Substitutions in a nanobody designed against a Vannielia litorea response regulator

The target is a response regulator from Vannielia litorea, or possibly one domain of it: MTTVLILEDDLEFANLLKMGLESRGHEAEIVRSSHLAIERLEQGGIGMVLADIYIKEGGAPVPDGGLRLTGMITKARLSVRPPDWAKVPVVVITGALPRPGQSEILSVASSLGADGVLAKPFTPDDLHMEMLRLLPEID

The starting binder is a nanobody (VHH): QVQLAESGGGLVQPGGSLRLSCSASGGKKPFLRMGWYRQAPGKQRELVASILNSPGGITNYADSVKGRFTISRDNVEKRVYLEMNNLKPEDTAVYYCNAGGNGRDYWGQGTQVTVSS

Computed backbone of the complex, before any changes:
């Protein structure tokens, strides 16, 4: 069992992801800003982060979204003494790219330092496969 | 069980070069980061360089080694390297490999680097 922290402003989508995770015996918590995500991570018990990099408020991108969260995690992970919350995998959720090739998805992951990338639209099975790749002892 | 093994240390003259290698065995999942730390006698262990697992290989270096040391990794072989150029007596230390992820940290036993005339 893994508790997944989801940073996503589309609550309908976030709840579908949560339901999919729960059907496989995991837990999920939903937050709407990078500030709240870090506060939650500092409390412990999170095993994976899903961060949507295109968080919007009132139709406009916000600076306190998934791009900022991913950067904060990866910068902390490189530090002298990484905090425990920087030692969990971060998977970036990106919006639909016009017919992205494999190289475009890898380029997004490289530029952000993310451990994985899921391009919308994706299924609960796609998420599960990323969890199998990144998390110990999930089968 | 993850095990880390360093190699490549030794005695070198000032201005010389060494390449440290660290191999990881055990474990079924990728590390999220790897790095090199060092500890000189009577001093605290300090970060030398770290590198993320991501394809871009984003790095961080201590100010004292920037421009002289290069960290790199081989994801297929689960290895991390430290190329050390223009070595100075101040670089004399035991160098430790570190790997981490999923709430765990692993350390090697260390390899001695001595820079002396």
């Amino acid at each position: 069992m893994t508790t997944v922290l989801i940073l996503e402003d589309d609550l309908e989508f976030a709840n579908l992801l949560k339901m999919g995770l729960e059907s496989r015996g995991h837990e999920a918590e939903i937050v709407r800003s990078s500030h709240l995500a870090i506060e939650r991570l500092e409390q412990g018990g999170i095993g994976m982060v899903l961060a949507d990099i295109y968080i919007k408020e009132g139709g406009a991108p916000v600076p306190d979204g998934g791009l900022r969260l991913t950067g904060m995690i990866t910068k902390a992970r490189l530090s002298v003494r990484p905090p425990d919350w920087a030692k969990v995998p971060v998977v970036v959720i990106t919006g639909a790219l016009p017919r992205p090739g494999q190289s475009e998805i890898l380029s997004v992951a490289s530029s952000l330092g993310a451990d994985g990338v899921l391009a919308k639209p994706f299924t609960p099975d796609d998420l599960h496969m990323e969890m199998l790749r990144l998390l110990p002892e999930i089968d | 069980q993850v095990q880390l093994a360093e190699s490549g240390g030794g005695l070198v003259q000032p201005g010389g070069s060494l390449r440290l290698s660290c191999s990881a065995s055990g474990g079924k999942k990728p590390f999220l980061r790897m790095g090199w730390y060092r500890q000189a006698p009577g001093k605290q262990r300090e970060l030398v360089a770290s590198i993320l697992n991501s394809p871009g290989g984003i790095t961080n270096y201590a100010d004292s080694v920037k421009g002289r040391f290069t960290i790199s990794r081989d994801n297929v072989e689960k290895r991390v390297y430290l190329e050390m150029n223009n070595l100075k007596p101040e670089d004399t230390a035991v160098y430790y490999c570190n790997a981490g992820g999923n709430g765990r940290d692993y350390w090697g036993q260390g390899t001695q680097v001595t820079v002396s005339s």

The site on the target combines helical residues, including Thr74, Arg77, Leu78 and Leu112, with loop residues such as Val80, Pro82, Lys87, Pro89 and Pro136. The nanobody meets it with all three CDRs and a few framework residues. Numbering runs sequentially along each chain and follows no antibody scheme.

All structures and binding effects described here are computed, and none has been measured. Each variant is built from the incumbent, meaning the best design so far, and compared with it. Substitutions always refer to the binder.

R33K/I58V/D105N scores far below the starting design. The variant has no reliable modelled pose, so only the old contacts can be read. In CDR1, Arg33 hydrogen-bonds to the backbone of target Arg77; in CDR2, Ile58 rests against target Leu78 and Leu112; in CDR3, Asp105 forms a salt bridge with target Lys87. Each substitution looks conservative, but together they remove a guanidinium group, a methyl group and a negative charge. Their individual costs cannot be separated.

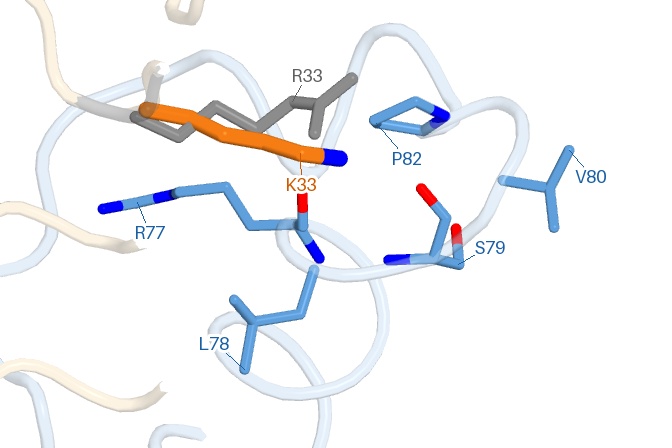
R33K, with the variant superimposed on the earlier pose, near target Arg77, Val80 and Pro82 (old side chain gray, new one orange, target residues blue). These views use one predicted model apiece and draw its polar contacts as dashes; the text follows the consensus of the predictions, so the two can differ.

P55F, in CDR2, is predicted to be very harmful. Pro55 only grazes target Ser110, and the variant cannot be placed with confidence. So slight a contact hardly explains the loss. Proline restricts the backbone, so it may be holding the loop in shape, or the phenyl ring may simply lack room.

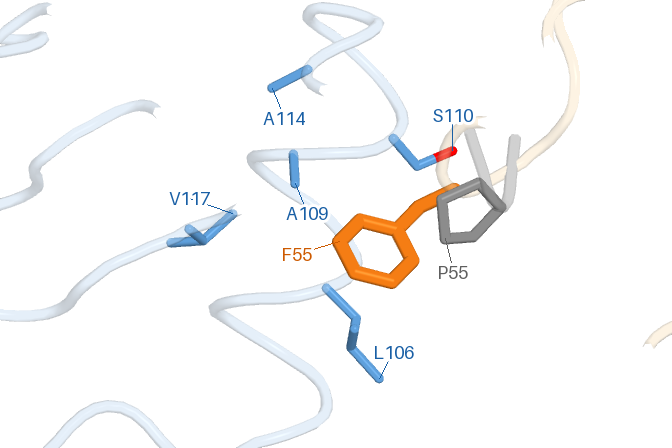
P55F beside target Leu106, Ala109 and Ser110.

With I58M, the design scores about level with the incumbent. Methionine keeps the contact with target Leu78 and gives up Leu112, which suggests that a flexible hydrophobic chain can serve here. Elsewhere, the binder's Gly103 and Asp105 lose their backbone hydrogen bond and salt bridge to target Lys87, with no evident net cost. Ile58 stays.

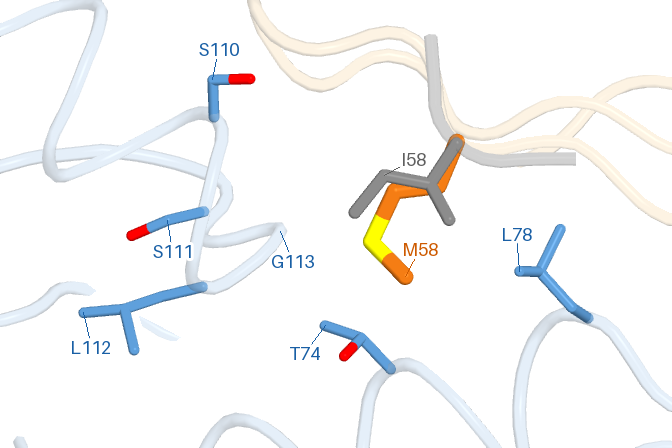
I58M with target Leu78 and Leu112.

L32I/R33K/G101V is expected to reduce affinity sharply. Leu32 in CDR1 normally nestles among target Arg77, Lys87, Val88 and Pro89, while Gly101 in CDR3 just brushes Lys87. Isoleucine and valine branch next to the backbone and could disturb either loop, and Arg33 is replaced again. With no trustworthy pose, any of these could be responsible.

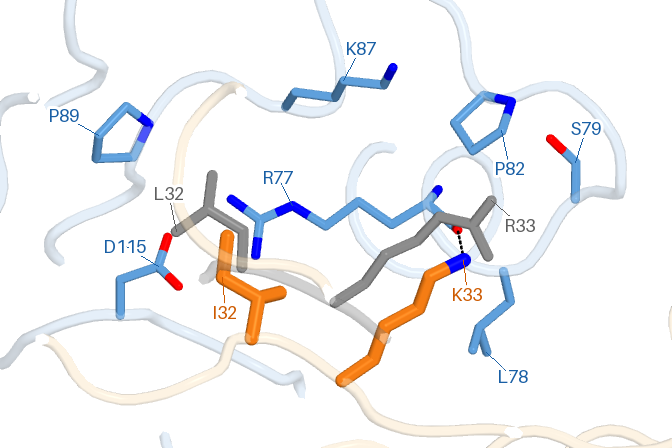
L32I and R33K near target Arg77, Pro82, Lys87 and Pro89.

G103A is predicted to be harmless. The backbone hydrogen bond from Gly103 to target Lys87 gives way to a glancing contact from alanine. As with I58M, the design seems able to spare that bond. The extra methyl group brings no gain either, so glycine is kept.

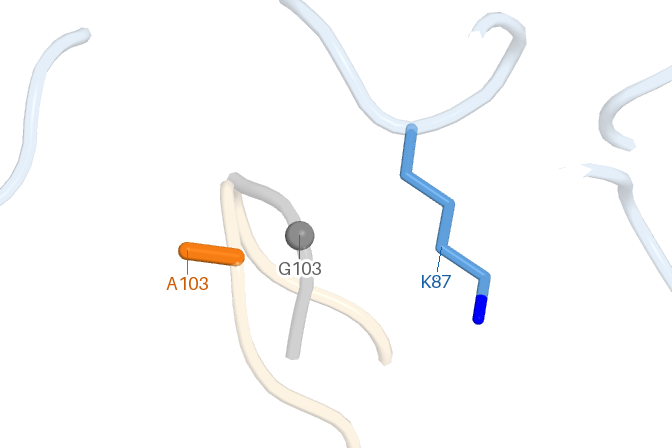
G103A next to target Lys87.

R33L/S50N/G56D falls far below the incumbent in score. All three original residues make hydrogen bonds to the target: Arg33 to the Arg77 backbone and, in CDR2, Ser50 to the Leu78 backbone and Gly56, through its own backbone, to Ser110. Leucine has no side-chain donor, and the other two replacements add bulk. Disrupted hydrogen bonding is a plausible cause, though the model offers no dependable pose to check.

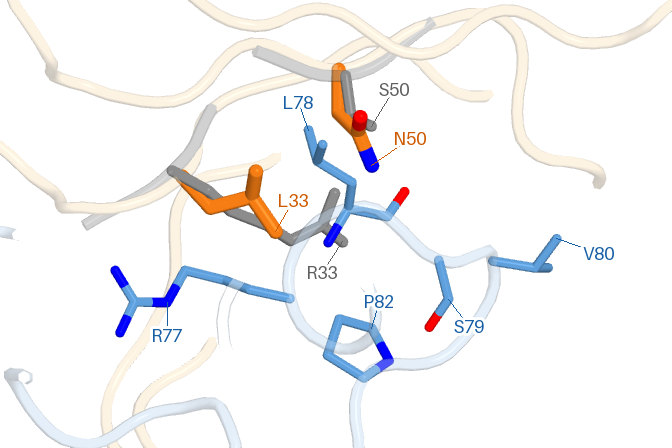
R33L and S50N, superimposed on the earlier pose, near target Arg77, Leu78 and Val80.

For K29V/S50W/G56T, a large drop in affinity is expected. Lys29 in CDR1 had been hydrogen-bonding to the backbone of target Leu132 and lying along Leu135 and Pro136. Valine cannot make that bond, tryptophan is a huge replacement for a serine so close to target Leu78, and threonine limits the backbone freedom Gly56 had. The binding mode becomes uncertain, and no one substitution can be blamed.

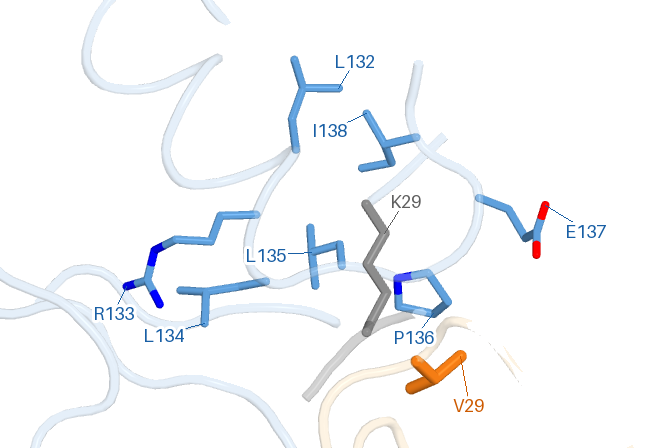
K29V, superimposed on the earlier pose, by target Leu132, Leu135 and Pro136.

L52P/G101Q/D105E is predicted to do severe harm. Leu52 in CDR2 lies across target Thr74, Arg77 and Leu78, a helical surface well suited to an aliphatic side chain. Proline would cover less of it and might distort the CDR. The other two substitutions enlarge residues beside target Lys87, however, and no convincing pose emerges to tell these effects apart.

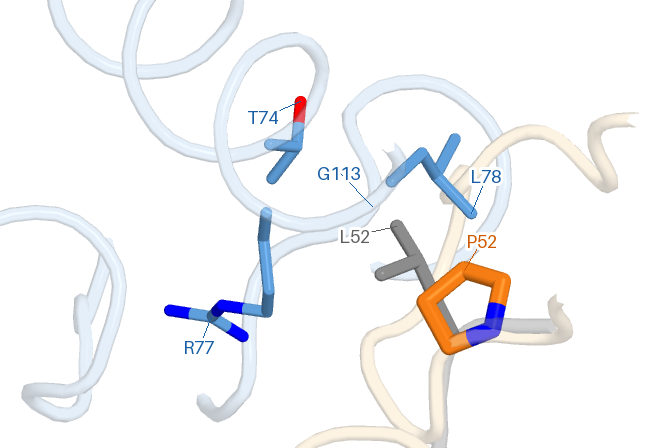
L52P, superimposed on the earlier pose, facing target Thr74, Arg77 and Leu78.

L32E/N102H/G103A scores much lower than the incumbent. Glutamate puts a charge where Leu32 met the nonpolar target residues Val88 and Pro89. Histidine replaces Asn102 of CDR3, which hydrogen-bonds to the backbones of target Lys87 and Leu134 and touches Pro89 and Pro136. The new pose is unresolved, but since G103A was tolerated alone, suspicion falls on the other two substitutions.

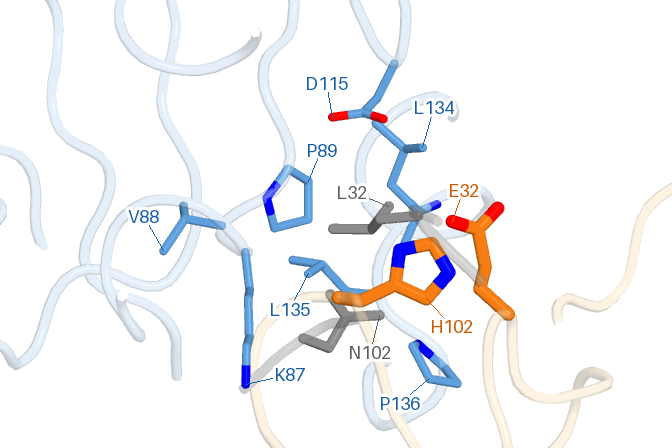
N102H and L32E among target Lys87, Val88, Pro89, Leu134 and Pro136.

On its own, I58F is expected to reduce affinity greatly. The isoleucine contacts with target Leu78 and Leu112 give way to a complex that cannot be modelled confidently. Methionine was accepted here, so hydrophobicity is evidently not enough. The likely problem is shape, since a broad, rigid ring cannot adapt as a chain can.

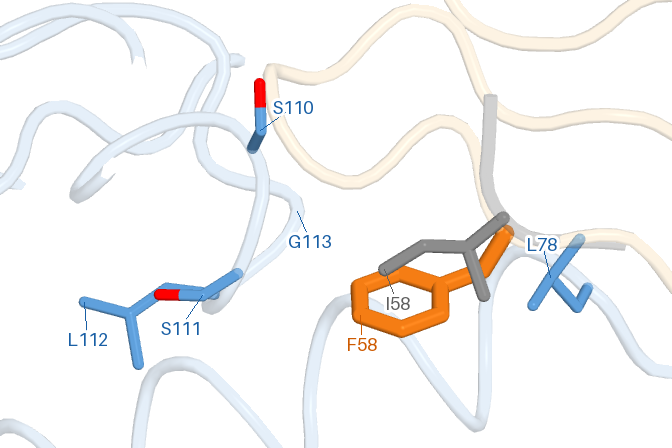
I58F, superimposed on the earlier pose, near target Leu78 and Leu112.

G100I, in CDR3, scores above the starting design and becomes the incumbent. Glycine made no consistent contact, whereas isoleucine sits against target Pro82 and Lys87. The proline ring and the methylenes of lysine both offer nonpolar surface, and covering it probably explains the gain. The rest of the binder adjusts: Pro55 picks up target Ala109, Arg33 leaves Pro82, and Asn102 loses its backbone bond to Lys87.

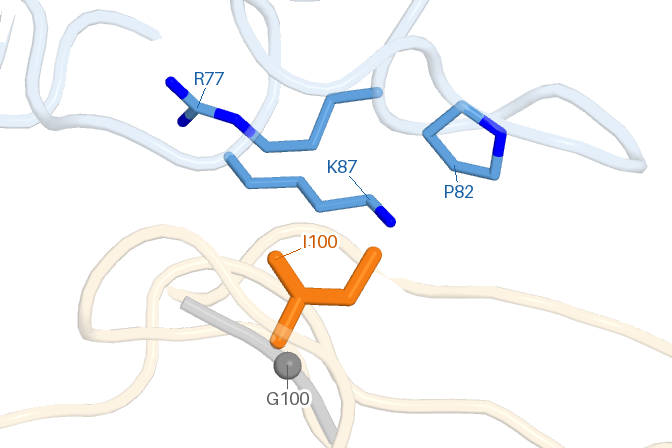
G100I with target Arg77, Pro82 and Lys87.

Added to this new incumbent, D105E is predicted to be harmless. The longer glutamate still leans on target Lys87 but no longer forms the salt bridge, and the binder's Pro55 slips off target Ala109. That ion pair again looks dispensable, perhaps because water competes for both charges. Asp105 is retained.

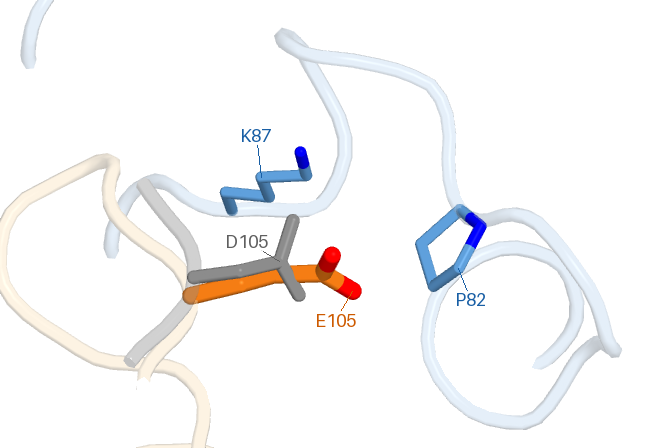
D105E near target Pro82 and Lys87.

K29M/I100Y/G103Q is predicted to be strongly harmful. Met29 drops the contact that lysine had with target Pro136. Tyr100 touches target Pro82 but not Lys87, and Gln103 rests on Lys87 without glycine's backbone bond. The binder's Arg33 also stops packing against target Arg77 and Pro55 leaves Ala109, although Ile58 regains Leu112. Tyrosine may fit less well than isoleucine, but this combination does not isolate it.

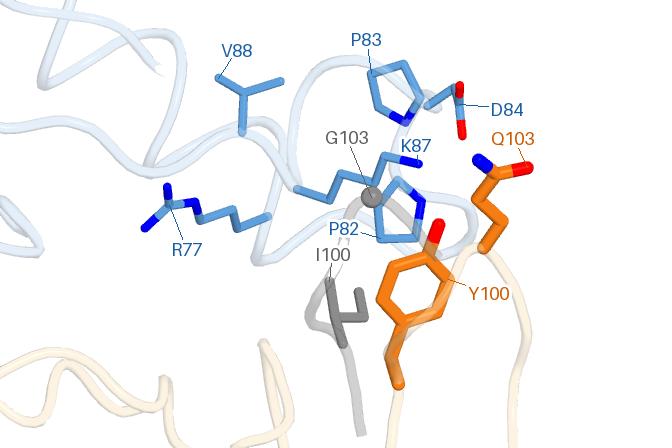
I100Y and G103Q near target Arg77, Pro82 and Lys87.

N102Q leaves the expected affinity essentially unchanged. In this incumbent, Asn102 makes only faint contact with target Lys87. Glutamine reaches target Pro89, Leu134, Leu135 and Pro136 and hydrogen-bonds to the Leu134 backbone. The richer contacts do not account for the flat result, and the substitution is not carried forward.

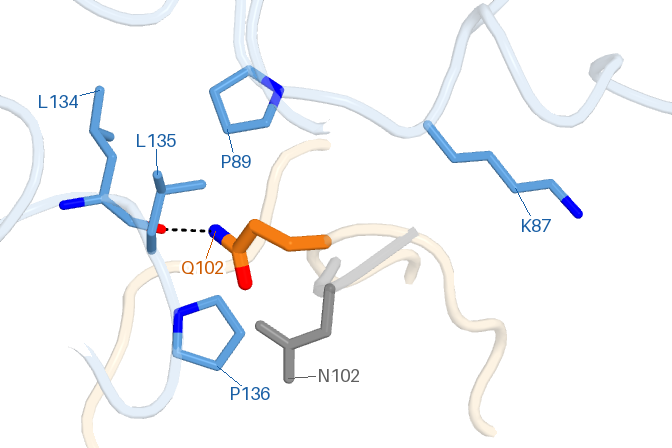
N102Q with target Pro89, Leu134, Leu135 and Pro136.

K28R/K29V/I58L is predicted to be helpful and takes over as the incumbent. In CDR1, Lys28 had no stable contact and Lys29 lay against target Pro136; Arg28 and Val29 both merely skim that proline, while the neighbouring Pro30 gains target Leu135. Leu58 contacts target Leu112 where isoleucine contacted Leu78, and the binder's Pro55 leaves target Ala109. Better nonpolar fit in either CDR could be the reason, so the credit is shared. K29V also appeared in a low-scoring variant, which shows how little a combination says about one member.

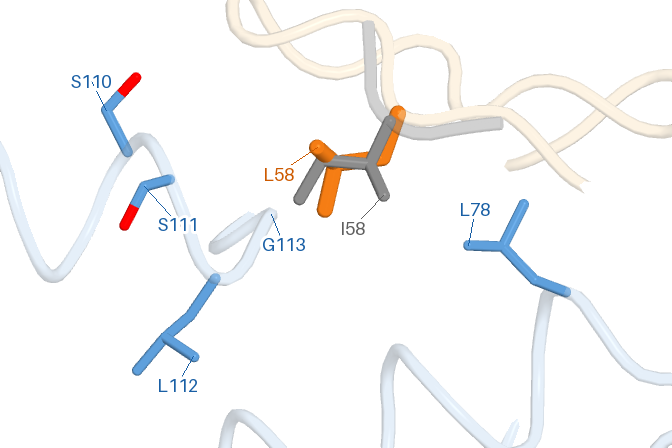
I58L beside target Leu78 and Leu112.

P30M/R33E/R104K scores far below that incumbent. Pro30 had been seated on target Leu134, Leu135 and Pro136, and Arg33 had been hydrogen-bonding to the backbones of target Arg77 and Ser79. Arg104 in CDR3 hardly reached target Lys87. Methionine gives up proline's rigidity, and glutamate reverses the charge and cannot donate to backbone carbonyls. Either could matter, but there is no credible pose to confirm it.

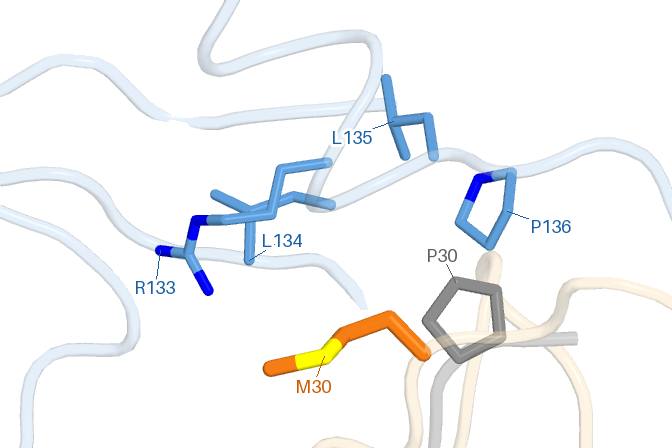
P30M near target Leu134, Leu135 and Pro136.

The best design overall carries K28R/K29V/I58L/G100I, scores far above the start and has a confidently predicted interface: QVQLAESGGGLVQPGGSLRLSCSASGGRVPFLRMGWYRQAPGKQRELVASILNSPGGLTNYADSVKGRFTISRDNVEKRVYLEMNNLKPEDTAVYYCNAIGNGRDYWGQGTQVTVSS

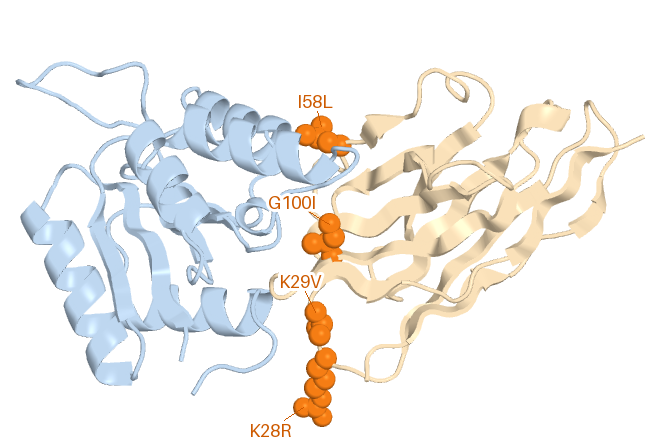
The whole final complex, with the target pale blue, the binder pale orange and the side chains that differ from the start shown as orange spheres.

Against this target, the predictions favor aliphatic side chains on its nonpolar patches. The clearest case is isoleucine at binder position 100, covering target Pro82 and Lys87. Position 58 takes leucine, isoleucine or methionine near target Leu78 and Leu112. Binder Leu32 on target Val88 and Pro89, Leu52 on Thr74 to Leu78, Leu47 on Val80 and Pro30 on Leu134 to Pro136 complete the packing, though none is tested alone.

The modelled interface also satisfies the target's exposed backbone from Arg77 to Val80, using hydrogen bonds from binder Arg33 and Ser50 and framework Tyr37 and Asn60. Every variant that replaces Arg33 or Ser50 scores far lower, always alongside other substitutions, so keeping both is the cautious reading. The polar contacts to target Lys87 look more negotiable, with Ala103 and Glu105 each tolerated, as is Gln102 nearby. The predictions argue most directly against phenylalanine at 55 or 58, and they give no support to replacing several well-engaged residues at once.